Client: Which surface of the target does the binder cover?

Consultant: A mostly helical, highly charged patch and its neighbouring loops, on a type IV Mrr restriction endonuclease domain-containing protein from Caudoviricetes. Structures and binding changes alike come from a predictive model, not from measurement.

Client: Here is the target: MSKSKAKGTAFETLIVGYLKDTYPNVERRTLSGVHDKGDIAGTNKKLIWECKDHKTLNFSGWLKEAEVERGNANAEYGIVVAKRRGHGDAGAQYAVLTLEALVQLLKKAGLV

And the starting nanobody, numbered sequentially rather than by an antibody scheme: EVQLVESGGGLVQAGGSLRLSCVASGITDSLGSRAWYRQPPGNERDWVATITGGETYYADSVKGRFTVSRDNAKNTLYLQMNSLEPEDTATYYCWDGANNIWGQGTLVTVSS

Structure prediction before any mutation:
């Protein structure tokens, strides 16, 4: 049971609202599938999103969670979206990947 | 050129063990992500296990039964599969994250 359930829900809603301009069917993932595929559904089946709104940043632990979720979803990328203190706009939040994952995205984008 | 070649598949009785190997040619970054996936007959490819830098991650369905490891001197990724069950029947593929490259697969058949 998440101790940050109410904060996590509000943060997930903020991120969903931002992503809707790019992914019209994006929504918060229901708790009925609790293990396994991240906090946000309806973007691209190759992406999973793990949203974190905590006072203390724990990128290492969150990336471990995202890797398991990525694998269980058979996705290509596990993305941590983390609350950035002092910044209310959704687009200003941290997006955290491993360097390897970022380099693969840069290759797909033609920036290498 | 990086290529991955799996071996070690075969027919095994339920309850048995098998070790798969995946040899990388063309020498890649030994600290990058390597993973095993499997494709059961008539189904999509499912994630099995990942090794990154020495950290290992497993799908829930194989935890405690399968162990991923690698020998960097031999550029070889291993999957030790114990307590095999008929639902483990699949073609097993290795994957290299740094290059986003797949092997050809090795078939594992578990009979009851």
């Amino acid at each position: 049971m998440s101790k940050s359930k109410a904060k996590g829900t509000a943060f997930e809603t903020l991120i969903v609202g931002y992503l809707k301009d790019t992914y019209p069917n994006v929504e918060r993932r229901t708790l009925s599938g609790v293990h396994d595929k991240g906090d946000i559904a309806g973007t691209n089946k190759k992406l999973i999103w793990e949203c974190k709104d905590h006072k203390t940043l724990n990128f290492s632990g969150w990336l471990k969670e995202a890797e398991v979720e990525r694998g269980n979803a058979n996705a290509e990328y596990g993305i941590v979206v983390a609350k950035r203190r002092g910044h209310g706009d959704a687009g200003a939040q941290y997006a955290v990947l491993t360097l390897e994952a970022l380099v693969q995205l840069l290759k797909k984008a033609g920036l290498v | 050129e990086v290529q991955l070649v799996e071996s070690g598949g075969g027919l095994v009785q339920a309850g048995g063990s098998l070790r798969l190997s995946c040899v990388a040619s063309g020498i890649t970054d030994s600290l990058g992500s390597r993973a095993w996936y499997r494709q059961p007959p008539g189904n999509e490819r499912d994630w099995v296990a990942t090794i990154t830098g020495g950290e290992t991650y497993y799908a829930d369905s194989v935890k405690g039964r399968f162990t991923v490891s690698r020998d960097n001197a031999k550029n070889t990724l291993y999957l030790q599969m114990n307590s095999l069950e008929p639902e483990d029947t699949a073609t097993y593929y290795c994957w290299d994250g740094a290059n986003n490259i797949w092997g050809q697969g090795t078939l594992v058949t578990v009979s009851s």

Each round mutates the parent sequence, the best nanobody so far. Is the CDR1 variant p.Gly32Tyr predicted to bind worse?

Consultant: No, about equally. Glycine only grazes target Glu100, whereas tyrosine lies against it and forms a hydrogen bond. The binder also docks differently, which may offset those contacts. The parent sequence stays.

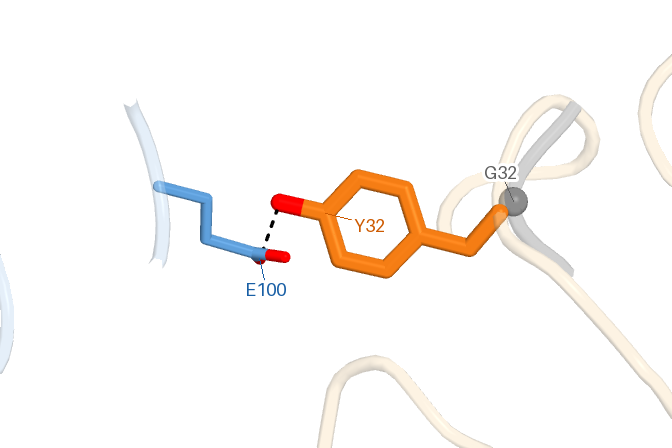
p.Gly32Tyr by target Glu100, with the old binder overlaid on the new pose, the old side chain gray, the new orange and target residues blue. Here and below, any dashes link polar atoms that lie close in one sampled model; a bond that most other predictions lack is treated as absent in the text.

Client: Is predicted binding enhanced by p.Gly97Pro in CDR3?

Consultant: No, diminished. Glycine's backbone hydrogen-bonds to target Gln104, and the variant has no reliable placement. Proline lacks a backbone NH and restricts the loop, either of which could matter. We keep glycine.

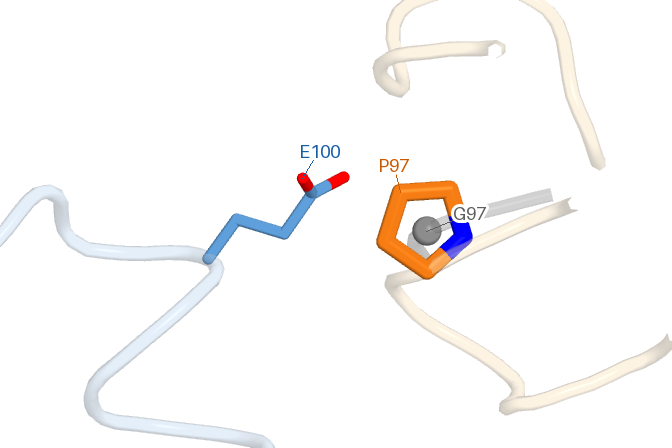
p.Gly97Pro, overlaid on the parent's pose, with target Glu100.

Client: Would p.Glu55Asp in CDR2 loosen the modelled grip?

Consultant: No, it would tighten, and this becomes the parent sequence. Glutamate forms a salt bridge with target Lys64, while the shorter aspartate keeps the charge but hardly reaches it. The contacts don't explain the gain.

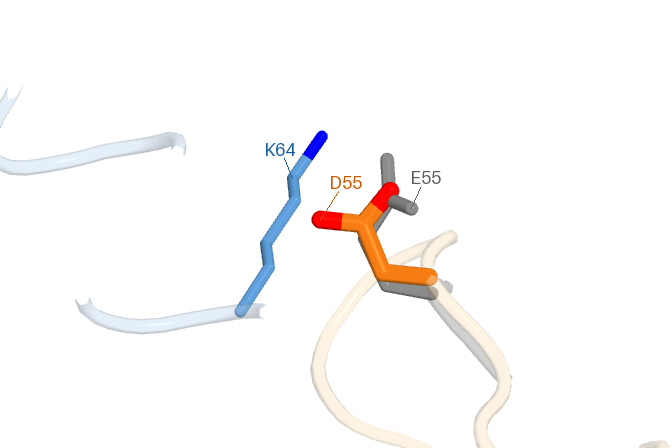
p.Glu55Asp with target Lys64.

Client: Predicted gain, loss or no change from p.Tyr57Phe in CDR2?

Consultant: A large loss, so it is set aside. Tyrosine rests against target Lys64 and Glu67. Phenylalanine lacks only the hydroxyl, yet the model cannot place this variant with confidence, and the contacts offer no clear reason.

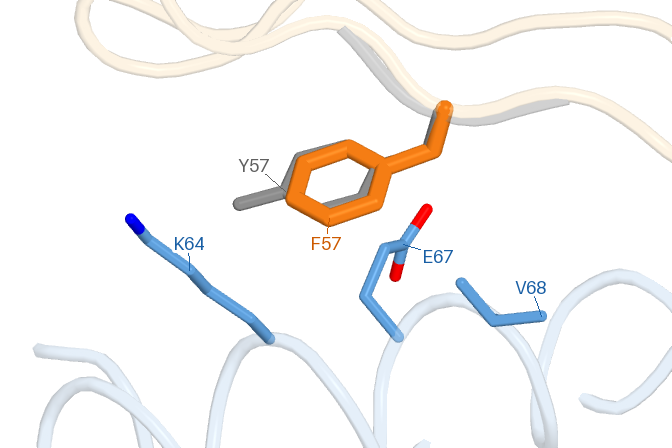
p.Tyr57Phe, overlaid on the parent's pose, with target Lys64, Glu67 and Val68.

Client: Is the interaction likely to be reinforced by p.Gly32Leu/p.Tyr57His?

Consultant: No, likely undermined, and both are dropped. Leucine adds bulk where glycine skims target Glu100, and histidine offers a smaller, more polar ring to target Lys64 and Glu67. The docking is uncertain, and neither mutation can be blamed alone.

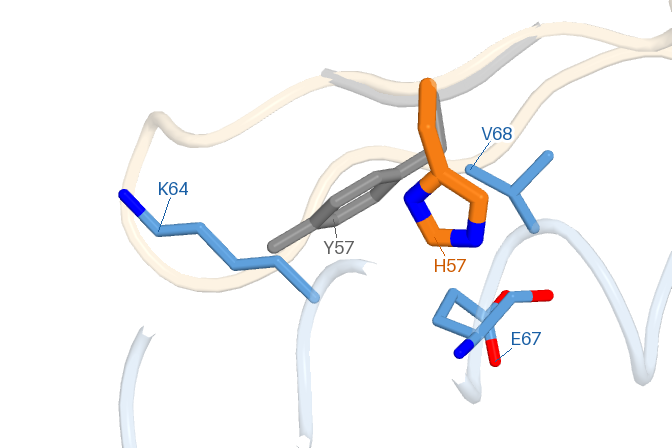
p.Tyr57His, overlaid on the parent's pose, with target Lys64, Glu67 and Val68.

Client: With p.Ser33Asn/p.Asp55Tyr, would predicted binding suffer?

Consultant: Yes, it would, so the parent sequence stands. Ser33 in CDR1 hydrogen-bonds to target Glu100 through both backbone and side chain, while Asp55 holds a negative charge near target Lys64. Disturbing either might hurt, but no dependable pose emerges.

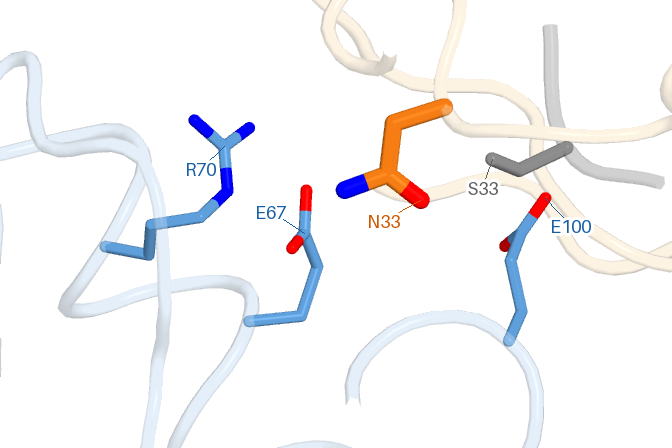
p.Ser33Asn with target Glu67, Arg70 and Glu100.

Client: Is the CDR3 variant p.Trp95Arg expected to bind worse?

Consultant: Yes, far worse, with no settled pose. Tryptophan only brushes target Gln104, so its large ring may matter more for supporting the binder's own loop. It stays.

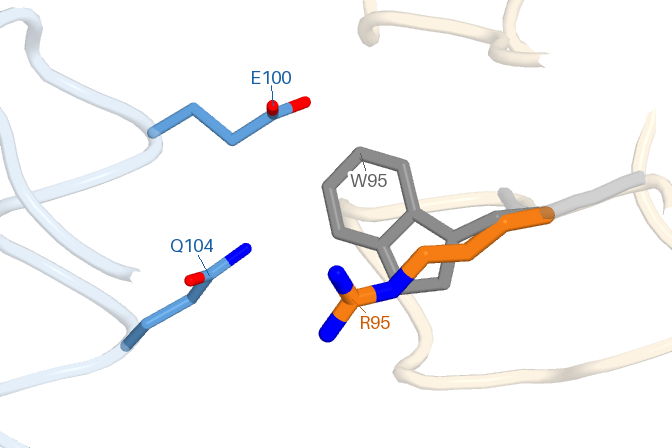
p.Trp95Arg, overlaid on the parent's pose, with target Glu100 and Gln104.

Client: Is modelled binding enhanced by p.Tyr57Phe/p.Gly97Tyr?

Consultant: Yes, greatly, giving a new parent sequence. Phe57 keeps the packing against target Lys64 and Glu67 and adds Val68. Tyr97 trades glycine's bond to target Gln104 for a hydrogen bond to the target's Glu76 backbone, and lies across target Glu100 and Ala101. Binder Ala98 loses its backbone bond to Glu100. Since Phe57 alone fares badly, the gain seems to need Tyr97, by itself or in partnership.

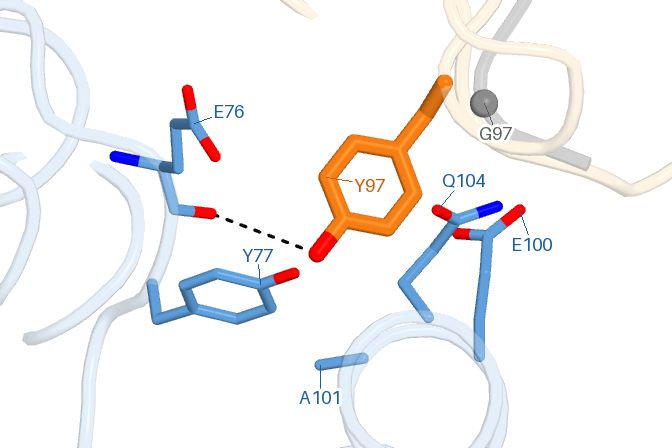
p.Gly97Tyr with target Glu76, Tyr77, Glu100, Ala101 and Gln104.

Client: Would p.Asp55Glu/p.Phe57Met cost the binder its predicted grip?

Consultant: Yes, it would loosen sharply, so neither is kept. In this parent, Asp55 does form a salt bridge with target Lys64, beside Phe57. A longer acid and a flexible chain in place of a flat ring may fit poorly, but the pose is unresolved and their effects are inseparable.

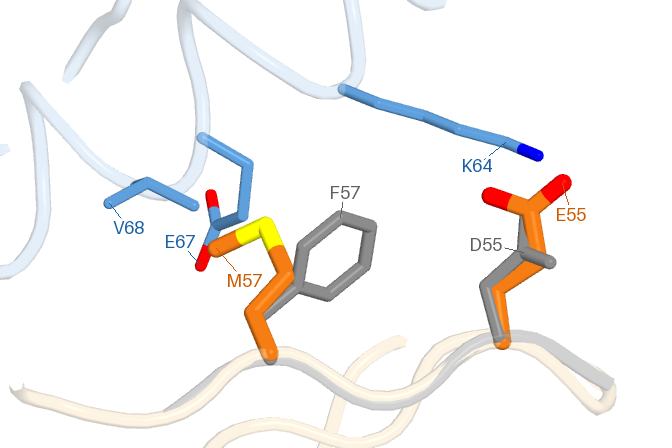
p.Asp55Glu/p.Phe57Met, overlaid on the parent's pose, with target Lys64, Glu67 and Val68.

Client: Computed gain, loss or no change from p.Asn100Thr in the binder's CDR3?

Consultant: A large loss, and we keep asparagine. It has no lasting contact with the target, and the variant docks unreliably, so contacts give no explanation. An effect on loop shape is possible.

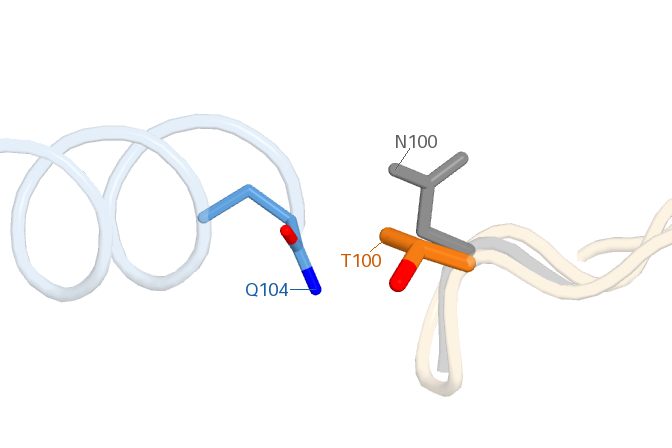
p.Asn100Thr, overlaid on the parent's pose, with target Gln104.

Client: Is p.Thr50Val in CDR2 likely to reinforce the interaction?

Consultant: No, likely to undermine it severely. Threonine both packs against target Glu67 and hydrogen-bonds to it. Valine is similar in size but has no hydroxyl, which suggests that bond matters, although the variant's placement is uncertain. Threonine stays.

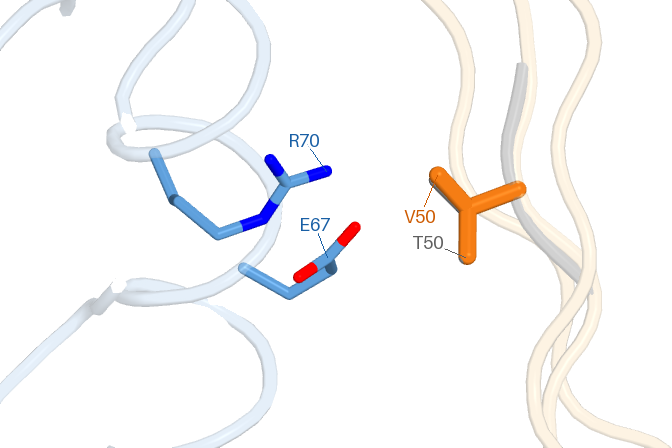
p.Thr50Val, overlaid on the parent's pose, with target Glu67 and Arg70.

Client: Would computed binding suffer with p.Ser33Thr/p.Asn99Gln?

Consultant: Yes, badly, and both are discarded. Threonine adds a branch where serine bonds to target Glu100, and glutamine lengthens a CDR3 residue with no stable target contact. No trustworthy pose results, and either could be responsible.

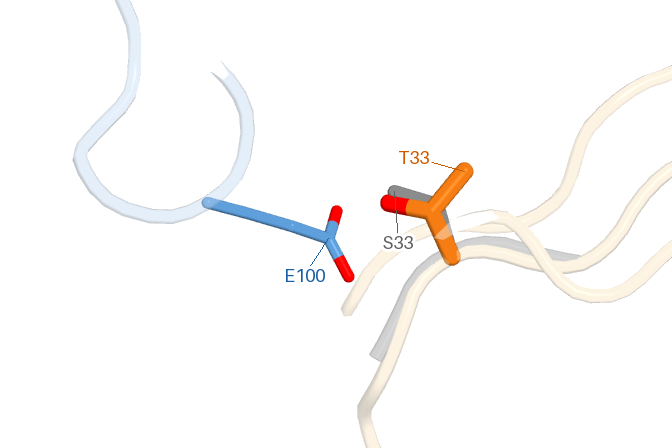
p.Ser33Thr, overlaid on the parent's pose, with target Glu100.

Client: Is p.Ser33Met predicted to bind worse?

Consultant: No, better, and it becomes the parent sequence. Methionine keeps the backbone bond to target Glu100, so serine's hydroxyl appears dispensable. Binder Ala98 gains a backbone bond to target Lys107, which may help. Against that, binder Arg45 loses its backbone bond to target Asn74, and binder Asp29 comes near the like-charged Glu100.

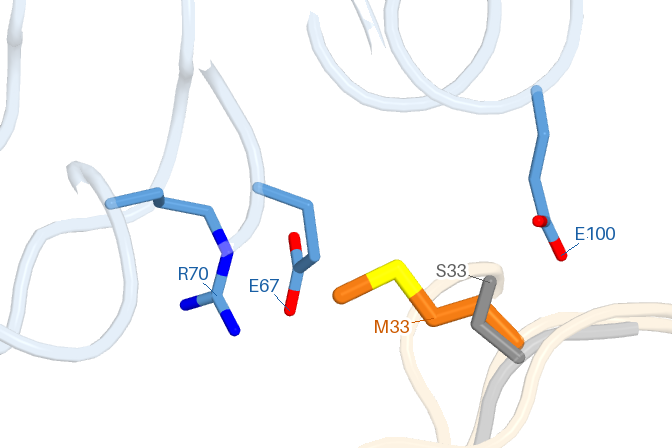
p.Ser33Met with target Glu67, Arg70 and Glu100.

Client: Does p.Tyr97Gly enhance predicted binding?

Consultant: No, it is greatly diminished. Tyrosine bonds to the target's Glu76 backbone and covers target Glu100, Ala101 and Gln104; glycine merely skims Glu100 and Gln104. Binder Asp46, Phe57 and Ala98 also lose contact with target Asn74, Val68 and Lys107, respectively. This isolates Tyr97, which seems to steady the whole interface, and we retain it.

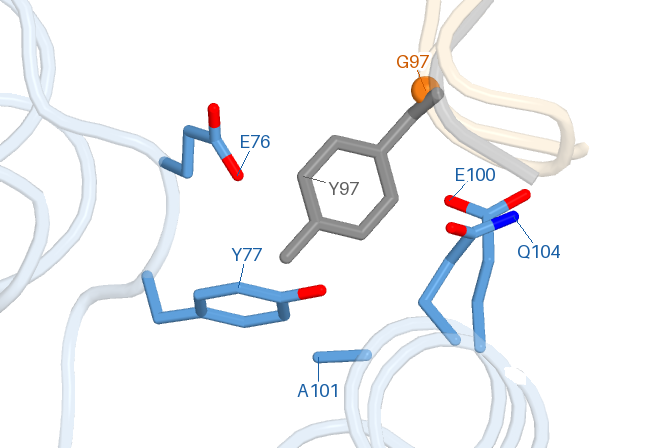
p.Tyr97Gly with target Glu76, Tyr77, Glu100, Ala101 and Gln104.

Client: Would the modelled grip slacken with p.Ala98Lys in CDR3?

Consultant: Yes, greatly, so alanine remains. It nestles against target Glu100 while its backbone bonds to target Lys107. A long, positive side chain might be repelled by Lys107, though there is no credible pose to check.

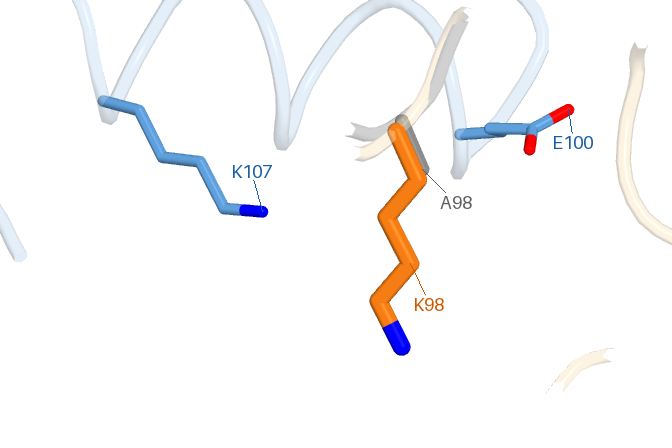
p.Ala98Lys, overlaid on the parent's pose, with target Glu100 and Lys107.

Client: Predicted gain, loss or no change from p.Met33Phe/p.Trp95Ser?

Consultant: A large loss, and neither carries forward. Met33's backbone bond to target Glu100 goes, as do Trp95's light touches on target Arg70 and Gln104, and neither replacement holds a contact. The binder shifts: its Arg34 pairs with Glu100, and its Thr50 and Tyr97 bond to Arg70. Those gains apparently cannot repay the contacts lost with target Asn74, Val68 and Glu76.

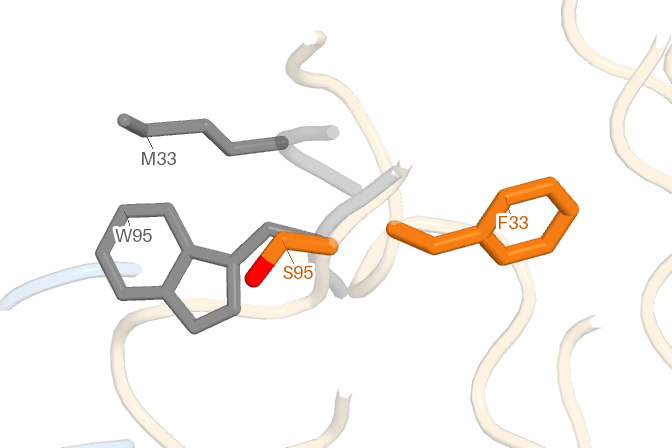
p.Met33Phe/p.Trp95Ser, with the old binder overlaid on the new pose and no target residue near enough to draw.

Client: Is p.Trp95Asn likely to reinforce the interaction?

Consultant: No, likely to weaken it greatly, leaving no convincing pose. Tryptophan stays. It has little contact with target Arg70 and Gln104, yet every variant that puts a polar residue here fares badly, consistent with a structural role.

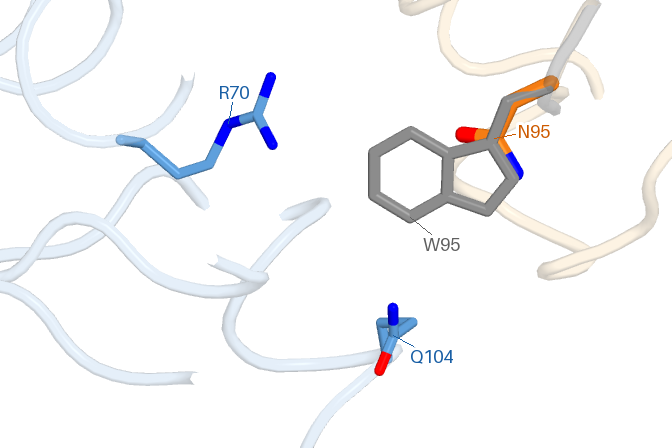
p.Trp95Asn, overlaid on the parent's pose, with target Arg70 and Gln104.

Client: Would predicted binding suffer with p.Ala98Asn?

Consultant: No, it would hold about steady, and the parent sequence is unchanged. Asparagine preserves the packing on target Glu100 and the backbone bond to target Lys107. It adds another hydrogen bond to Lys107, perhaps worth little in competition with water.

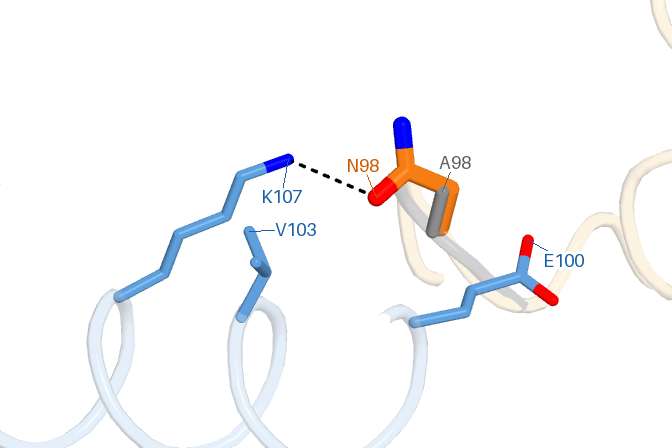
p.Ala98Asn with target Glu100, Val103 and Lys107.

Client: Which design comes out best overall?

Consultant: The one carrying p.Ser33Met/p.Glu55Asp/p.Tyr57Phe/p.Gly97Tyr. It has a confidently modelled interface and is predicted to bind far better than the start.

Its sequence is: EVQLVESGGGLVQAGGSLRLSCVASGITDSLGMRAWYRQPPGNERDWVATITGGDTFYADSVKGRFTVSRDNAKNTLYLQMNSLEPEDTATYYCWDYANNIWGQGTLVTVSS

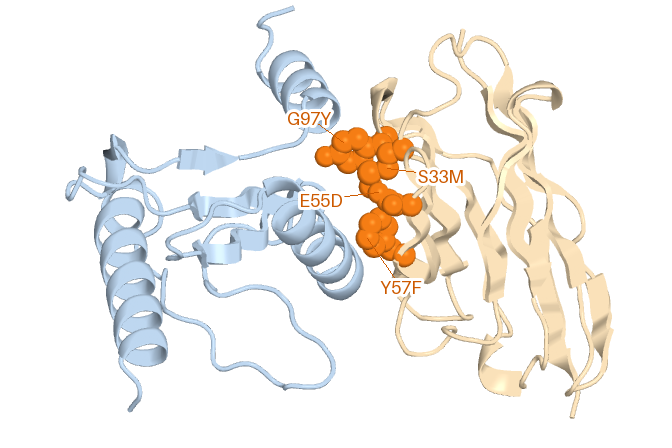
The whole final complex, with the target pale blue, the binder pale orange and side chains that differ from the start as orange spheres.

Client: What does this target want from a binder?

Consultant: The predictions favor tyrosine at binder position 97, its ring across target Glu100, Ala101 and Gln104 and its hydroxyl available to the Glu76 backbone. Alongside it, they favor Phe57 against target Lys64, Glu67 and Val68, the short acid Asp55 by Lys64, and Thr50's hydroxyl for Glu67. Binder positions 33 and 98 hydrogen-bond through their backbones to target Glu100 and Lys107; methionine suits 33, and a small neutral residue suits 98.

The framework contributes too, though it is never mutated here: binder Tyr37 bonds to target Arg70, Asp46 and Trp47 bond to target Asn74, and Trp47 lies against target Gly71 and Asn72.

In the binder, the predictions argue against proline or glycine at 97, Phe57 without Tyr97, valine at 50, lysine at 98, and replacing Trp95 or Asn100 merely because they make little contact with the target.